The site on the deoxyadenosine/deoxycytidine kinase from Pectinatus posed a mixed chemical problem. Leucines and a tyrosine lay beside charged and polar side chains, where a helix ran into a loop and a strand. A binder had to cover the nonpolar surface without depriving the polar groups of partners. All structures and binding effects described here, however plausible, were computed rather than measured.

Target sequence: MIITVVGICASGKSTLVKGLRNFGYDAHNIAQEHSCVQKLWQKNQPDLLILLDAQLVSVQKRRRPSWTQERIDIQHERLLNARENCNLYIQTDTLSIDQVLTKAIDYIKNYHIIAAN

Starting nanobody: QVQLVEYGGGSVQAGGYLRLSCVASGSTVSTLDVGWYRQAPGKERELVASIIGKVQTDYADSVKGRFTISRDNAKNTVYLQMNSLKPEDTAVYYCAARKGFYYEYDYWGQGTQVTVSS

The predicted pose of the binder on its target:
Amino acid sequence: MIITVVGICASGKSTLVKGLRNFGYDAHNIAQEHSCVQKLWQKNQPDLLILLDAQLVSVQKRRRPSWTQERIDIQHERLLNARENCNLYIQTDTLSIDQVLTKAIDYIKNYHIIAAN
Amino acid sequence: QVQLVEYGGGSVQAGGYLRLSCVASGSTVSTLDVGWYRQAPGKERELVASIIGKVQTDYADSVKGRFTISRDNAKNTVYLQMNSLKPEDTAVYYCAARKGFYYEYDYWGQGTQVTVSS
């Protein structure tokens, strides 16, 4: 099962991918937020697409203190196809790294159960 | 401008069932996150069920296993199937939606009354 993670800068994509790999999942991040190719996320033919998001205040606190909403809006435009097609959308603004990972793992386990049935 | 209209409210006996409909216009429902909220007299409005993106569904603990949210893209409609209804499910039920990456649910229906009697 191939899991692809996309999201805006500072949403925690690399951290989630690392955590999922440590649990034995075949997880990858794709830099959809930097690409004008709307369906870049499809290149590895994922079984699951996870999209991580955050609001400007969180992005500024985490890694990009000088960003404006315009930077977020640009990345959201590039992510719009993924937003419409993702299996799991996570707003990370109020979640710890561990909470995001737990949410993803719980969904993946339930996805196997739903898909098998 | 997204517009939402709820249908299907009414009165039922405890243990009964109802199906609520939320018909969208001004946007295709497949591009919306849709939530069902309810508000009982004297209580705050609470999220009951939501459908996010393509397939993600979430439920309040009080309705898990009894309520099911679903979407019919051909009819541009989101449903709430409510089974095993209890008197505490009595409330006004609202359909709400958001588009794209907006955080808040900005589009709301007028609400439909659900009354469950003992």
């Amino acid at each position: 099962m191939i899991i692809t993670v996309v999201g805006i800068c500072a949403s925690g994509k690399s951290t989630l991918v690392k955590g999922l790999r440590n649990f034995g999942y075949d997880a990858h991040n794709i830099a959809q937020e930097h690409s004008c190719v709307q369906k870049l996320w499809q290149k590895n033919q994922p079984d699951l697409l996870i999209l991580l998001d955050a609001q400007l205040v969180s992005v500024q606190k985490r890694r990009r203190p000088s960003w404006t909403q315009e930077r977020i809006d640009i990345q959201h435009e590039r992510l719009l196809n993924a937003r419409e097609n993702c299996n799991l959308y996570i707003q990370t603004d109020t979640l710890s790294i561990d909470q995001v990972l737990t949410k993803a793992i719980d969904y993946i386990k339930n996805y196997h159960i739903i898909a098998a049935n | 401008q997204v517009q939402l209209v709820e249908y299907g409210g009414g009165s039922v006996q405890a243990g009964g069932y109802l199906r609520l409909s939320c018909v969208a216009s001004g946007s295709t429902v497949s591009t919306l996150d849709v939530g069902w909220y309810r508000q009982a007299p004297g209580k705050e409005r609470e999220l009951v069920a939501s459908i996010i993106g393509k397939v993600q569904t979430d439920y309040a603990d009080s309705v898990k296993g009894r309520f099911t949210i679903s979407r019919d893209n051909a009819k541009n409609t989101v449903y709430l199937q409510m089974n095993s209804l209890k008197p505490e499910d009595t409330a006004v039920y609202y359909c709400a939606a958001r588009k794209g990456f907006y955080y808040e649910y900005d589009y709301w229906g007028q609400g439909t009354q659900v009354t469950v009697s003992s």

Residues were numbered sequentially along each chain, without an antibody numbering scheme.

## Q56V and Y103T

The predicted outcome of Q56V in CDR2 with Y103T in CDR3 was a large loss of binding relative to the starting design. Binder Gln56 had rested against target Leu88 and hydrogen-bonded to the Tyr89 backbone, while binder Tyr103 had met target Gln55 and Gln91. The variant could not be placed reliably. Valine cannot form a side-chain hydrogen bond and threonine has less reach, but the pair left these effects unseparated.

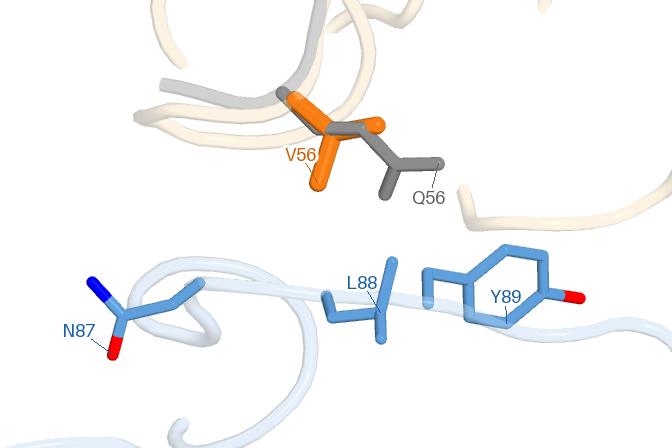
Q56V near target Leu88 and Tyr89, overlaid on the earlier pose, with the old side chain gray, the new one orange and target residues blue. Each close-up shows one of several predicted models, with close polar atoms joined by dashes; some don't hold up in repeat predictions, and the text doesn't count them.

## K54Y

K54Y in CDR2 amounted to a severe downgrade in modelled binding. The lysine had only grazed target Asn85 and Cys86, and tyrosine gave no dependable pose. A rigid, uncharged ring may have suited this polar helix end poorly.

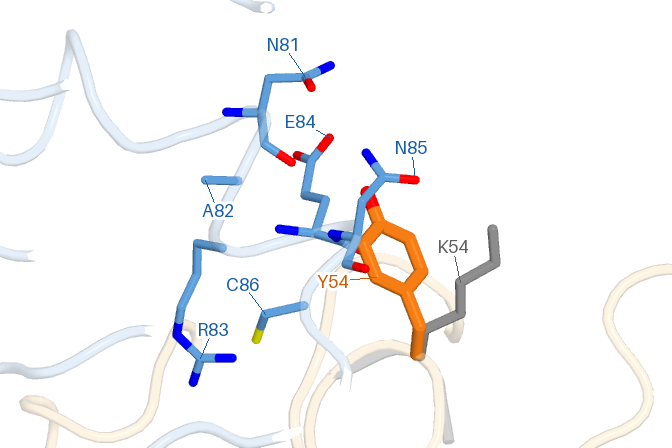
K54Y overlaid on the earlier pose, near target Glu84, Asn85 and Cys86.

## I52A and F101Y

Incorporating I52A in CDR2 and F101Y in CDR3 sharply reduced predicted affinity. Both original residues had contacted target Tyr89, and Phe101 had also lain against Leu51, Asp53, His76, Leu79 and Arg83. No convincing complex emerged. Trimming one hydrophobic side chain while making the other more polar plausibly weakened their shared patch.

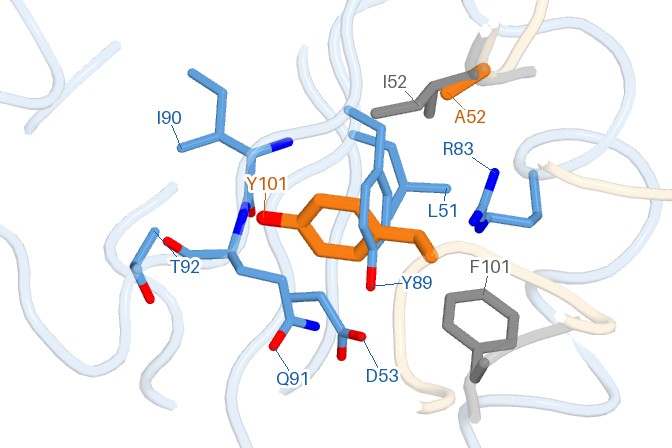
I52A and F101Y overlaid on the earlier pose, near target Leu51, Asp53, Arg83 and Tyr89.

## K54R and Y102N

When the binder carried K54R and Y102N, its computed affinity rose, and this variant became the current lead. Where lysine had made glancing contact, Arg54 settled against target Asn85 and formed a backbone-to-backbone hydrogen bond with Cys86. Position 102 in CDR3 had no lasting contact before or after. Arginine, with its broad hydrogen-bonding group, was the likelier contributor, although neither mutation was tested alone.

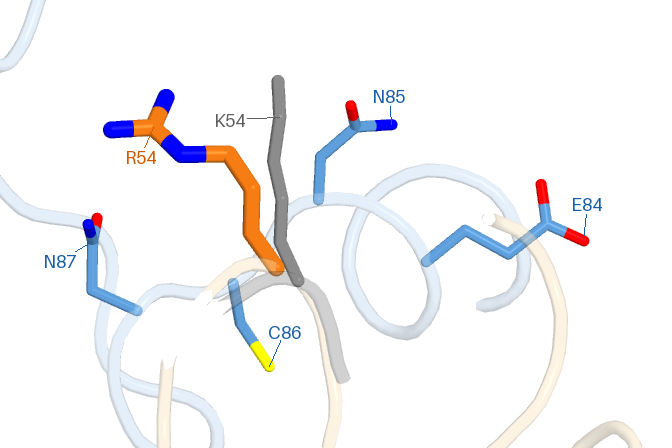
K54R beside target Glu84, Asn85 and Cys86.

## F101Y

F101Y alone was predicted to make the nanobody bind worse than the current lead. The ring kept most of its neighbours but lost target Tyr89, and the backbone hydrogen bond from binder Gly100 to target Arg83 disappeared. The added hydroxyl probably sat badly in this leucine-lined patch.

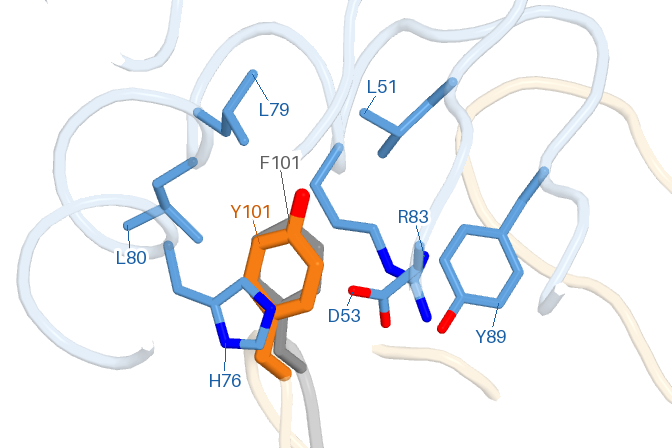
F101Y among target Leu51, Leu79, Arg83 and Tyr89.

## G100Y

Between G100Y in CDR3 and the current lead, the predicted advantage went to the variant, which was carried forward. Glycine's backbone hydrogen bond to target Arg83 gave way to tyrosine contacts with Arg83 and Glu84. Binder Arg54 also reached Glu84, while binder Thr31 left it and Tyr103 lost a hydrogen bond to target Asp53. Laying a ring across the long side chains of the helix apparently outweighed these losses.

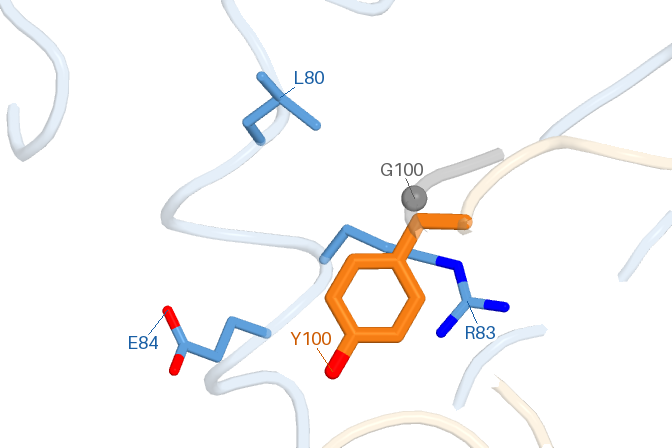
G100Y beside target Leu80, Arg83 and Glu84.

## D33Y and I52E

The computed result of D33Y in CDR1 with I52E was a steep loss of binding. Binder Asp33 had formed a salt bridge with target Arg83, and Ile52 had leaned on Tyr89. The variant's placement was uncertain. Removing the charge partner or putting a carboxylate against the aromatic ring could each have been responsible.

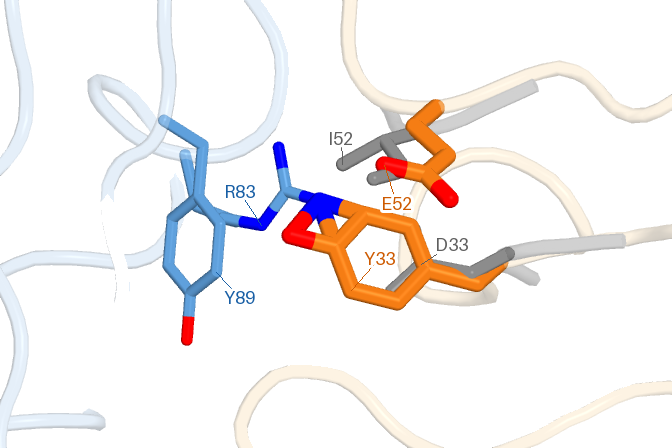
D33Y and I52E near target Arg83 and Tyr89.

## I52F

I52F proved a major downgrade in predicted binding, leaving no trustworthy pose. Phenylalanine retained the hydrophobicity that isoleucine had offered target Tyr89, so the position probably also demanded a particular size and shape.

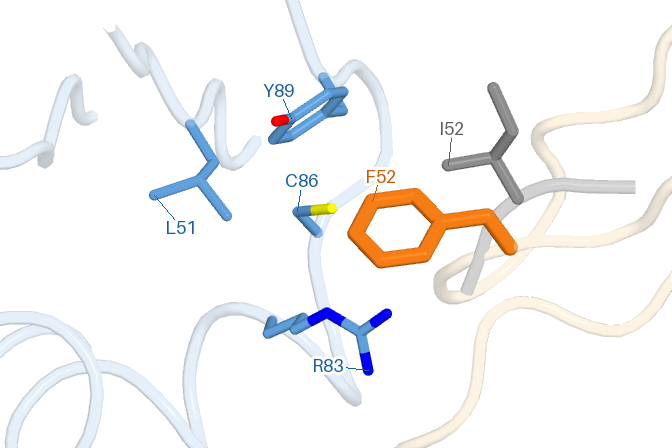
I52F near target Leu51, Arg83 and Tyr89.

## G53V

Introducing G53V in CDR2 greatly reduced modelled affinity. Glycine had skimmed target Arg83 and Glu84, whereas valine pressed against Arg83. The contacts did not explain the loss, though a branched side chain may have crowded the helix or strained the loop.

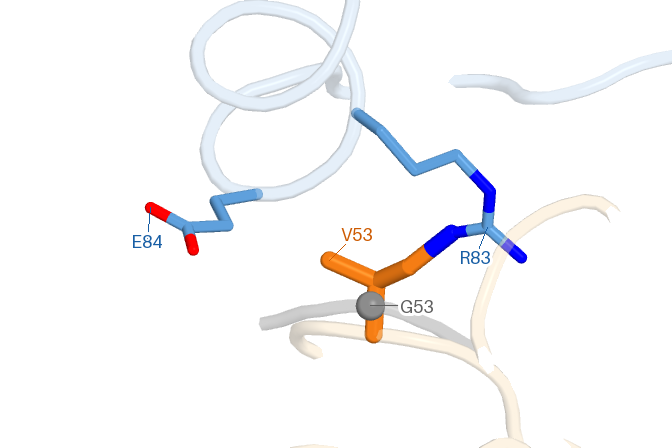
G53V beside target Arg83 and Glu84.

## R54T

With R54T, predicted affinity fell far below that of the current lead. Binder Arg54 had by then engaged target Glu84 through side-chain packing, a salt bridge and a backbone hydrogen bond. The threonine variant found no reliable orientation, presumably because it lacked both the reach and the positive charge.

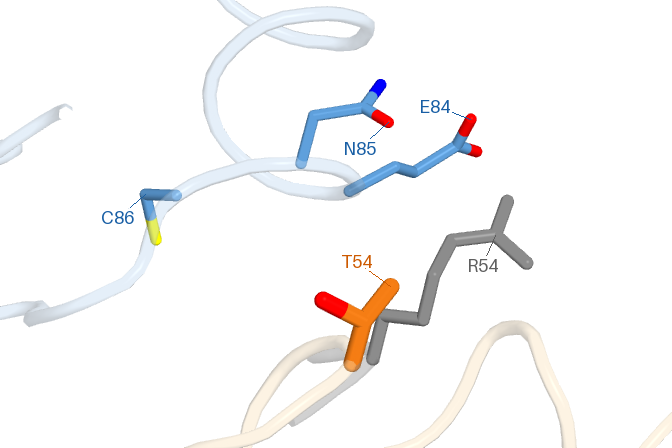
R54T near target Glu84, Asn85 and Cys86.

## V55F

V55F in CDR2 made the nanobody bind better in the prediction, and the variant became the current lead. Valine had brushed target Cys86 and Asn87, while phenylalanine rested against Asn85. The larger side chain may have covered more of this helix end.

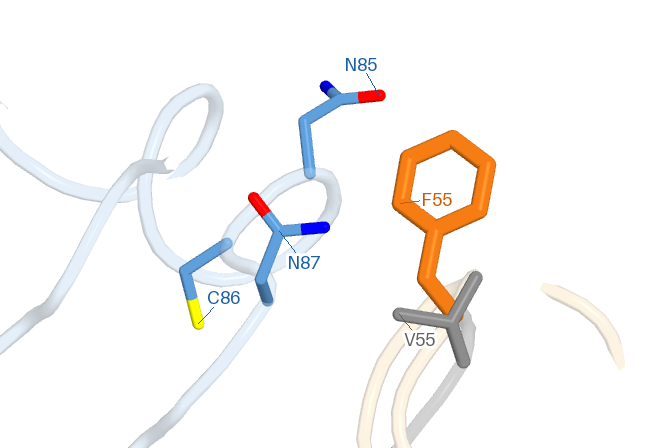
V55F beside target Asn85, Cys86 and Asn87.

## T28S

T28S in CDR1 tied with the current lead for computed binding and was not retained. Neither side chain made persistent contact with the target, so the lost methyl group probably mattered little.

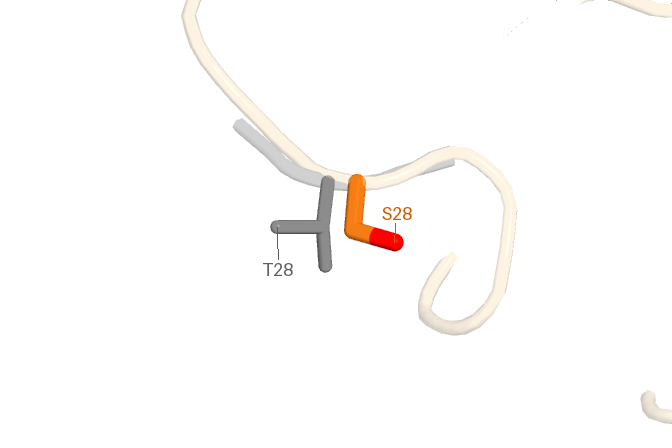
T28S, with no target residue close enough to be drawn.

## Y103T

The predicted outcome of Y103T alone was no real change in binding, and the lead kept its tyrosine. Threonine preserved the contact with target Gln55 but gave up Gln91, which therefore seemed dispensable. This pointed to Q56V as the cause of the earlier paired loss, although the background had since changed.

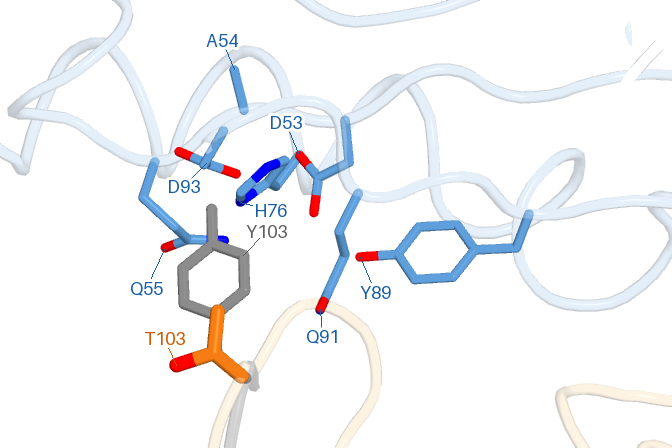
Y103T near target Gln55 and Gln91.

## R54A and Y103S

R54A with Y103S represented a large downgrade in modelled binding. Alanine scarcely reached target Glu84, forfeiting arginine's salt bridge and its hydrogen bonds to Glu84 and Asn85. Ser103 retained target Gln55 but not Gln91, just as the tolerated threonine had. The loss therefore probably arose at position 54.

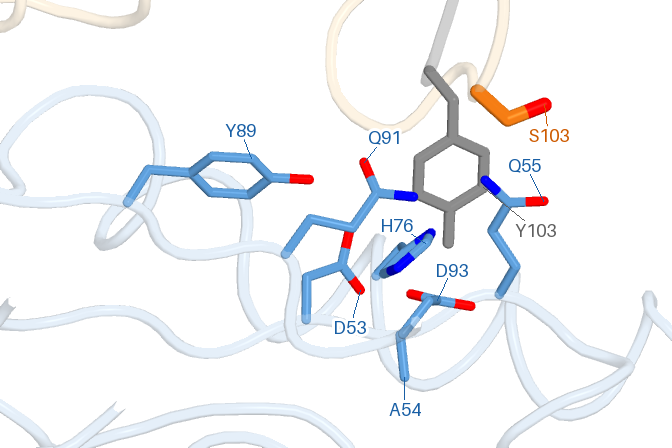
Y103S near target Gln55 and Gln91.

## F101H

Incorporating F101H lowered expected affinity. Phenylalanine had contacted target Leu51, Asp53, His76, Leu79, Leu80, Arg83 and Tyr89, but histidine kept only His76. As with tyrosine, a more polar ring appeared to be a poorer match for this largely hydrophobic surface.

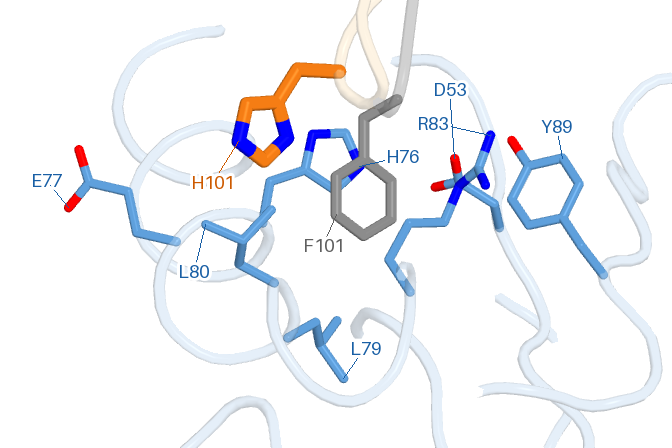
F101H among target His76, Leu79, Arg83 and Tyr89.

## T28S and T31S

When the binder carried T28S and T31S, its predicted affinity held steady, and neither mutation was kept. These CDR1 positions lacked stable target contacts with either side chain, consistent with a peripheral role.

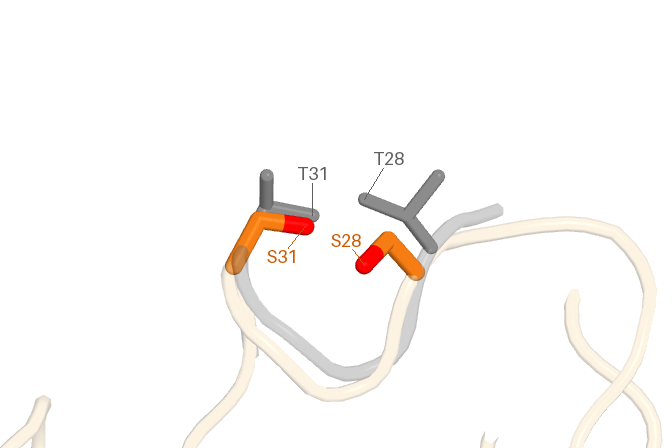
T28S and T31S, with no target residue near enough to be shown.

## F55L

F55L left the nanobody binding much as before in the prediction, and phenylalanine was retained. Leucine exchanged the ring's firmer contact with target Asn85 for light touches on Asn85, Cys86 and Asn87. An aromatic ring thus seemed unnecessary, and the contacts did not fully explain the earlier gain over valine.

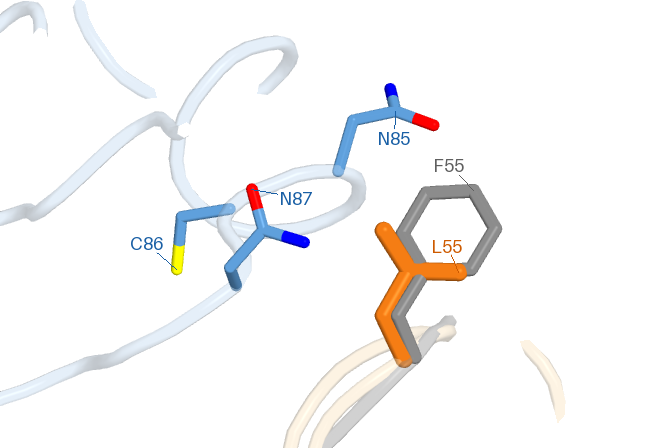
F55L beside target Asn85, Cys86 and Asn87.

## The resulting design

The best design carried K54R, V55F, G100Y and Y102N. It was predicted to bind far better than the starting nanobody, with moderate confidence in the modelled interface.

Final sequence: QVQLVEYGGGSVQAGGYLRLSCVASGSTVSTLDVGWYRQAPGKERELVASIIGRFQTDYADSVKGRFTISRDNAKNTVYLQMNSLKPEDTAVYYCAARKYFNYEYDYWGQGTQVTVSS

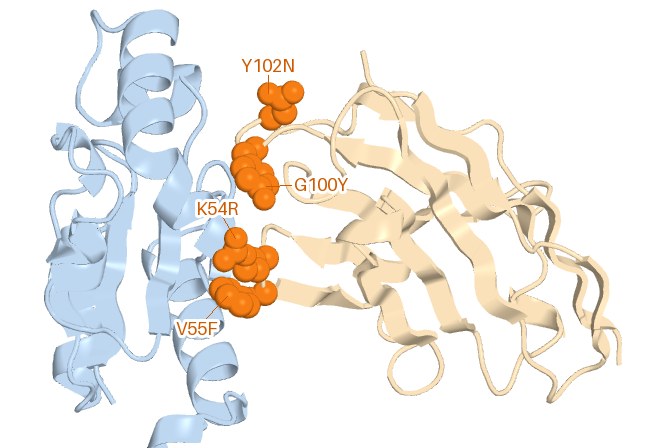
The whole final complex, with the target pale blue, the binder pale orange and side chains that differ from the start as orange spheres.

The predictions favored a hydrophobic center, with binder Phe101 against the target's leucines and Tyr89, and Ile52 also meeting Tyr89. Around it they favored a long, positive Arg54 for target Glu84 and Asn85, a Tyr100 ring across Leu80, Arg83 and Glu84, and phenylalanine or leucine at binder position 55. Binder Asp33, paired with target Arg83, and Gln56, bonded to the Tyr89 backbone, appeared worth preserving, though both were changed only alongside other mutations. Binder positions 28, 31 and 103 tolerated the smaller residues serine or threonine. The predictions disfavored polar rings at binder position 101, phenylalanine at 52, valine in place of Gly53, and short or aromatic side chains at 54.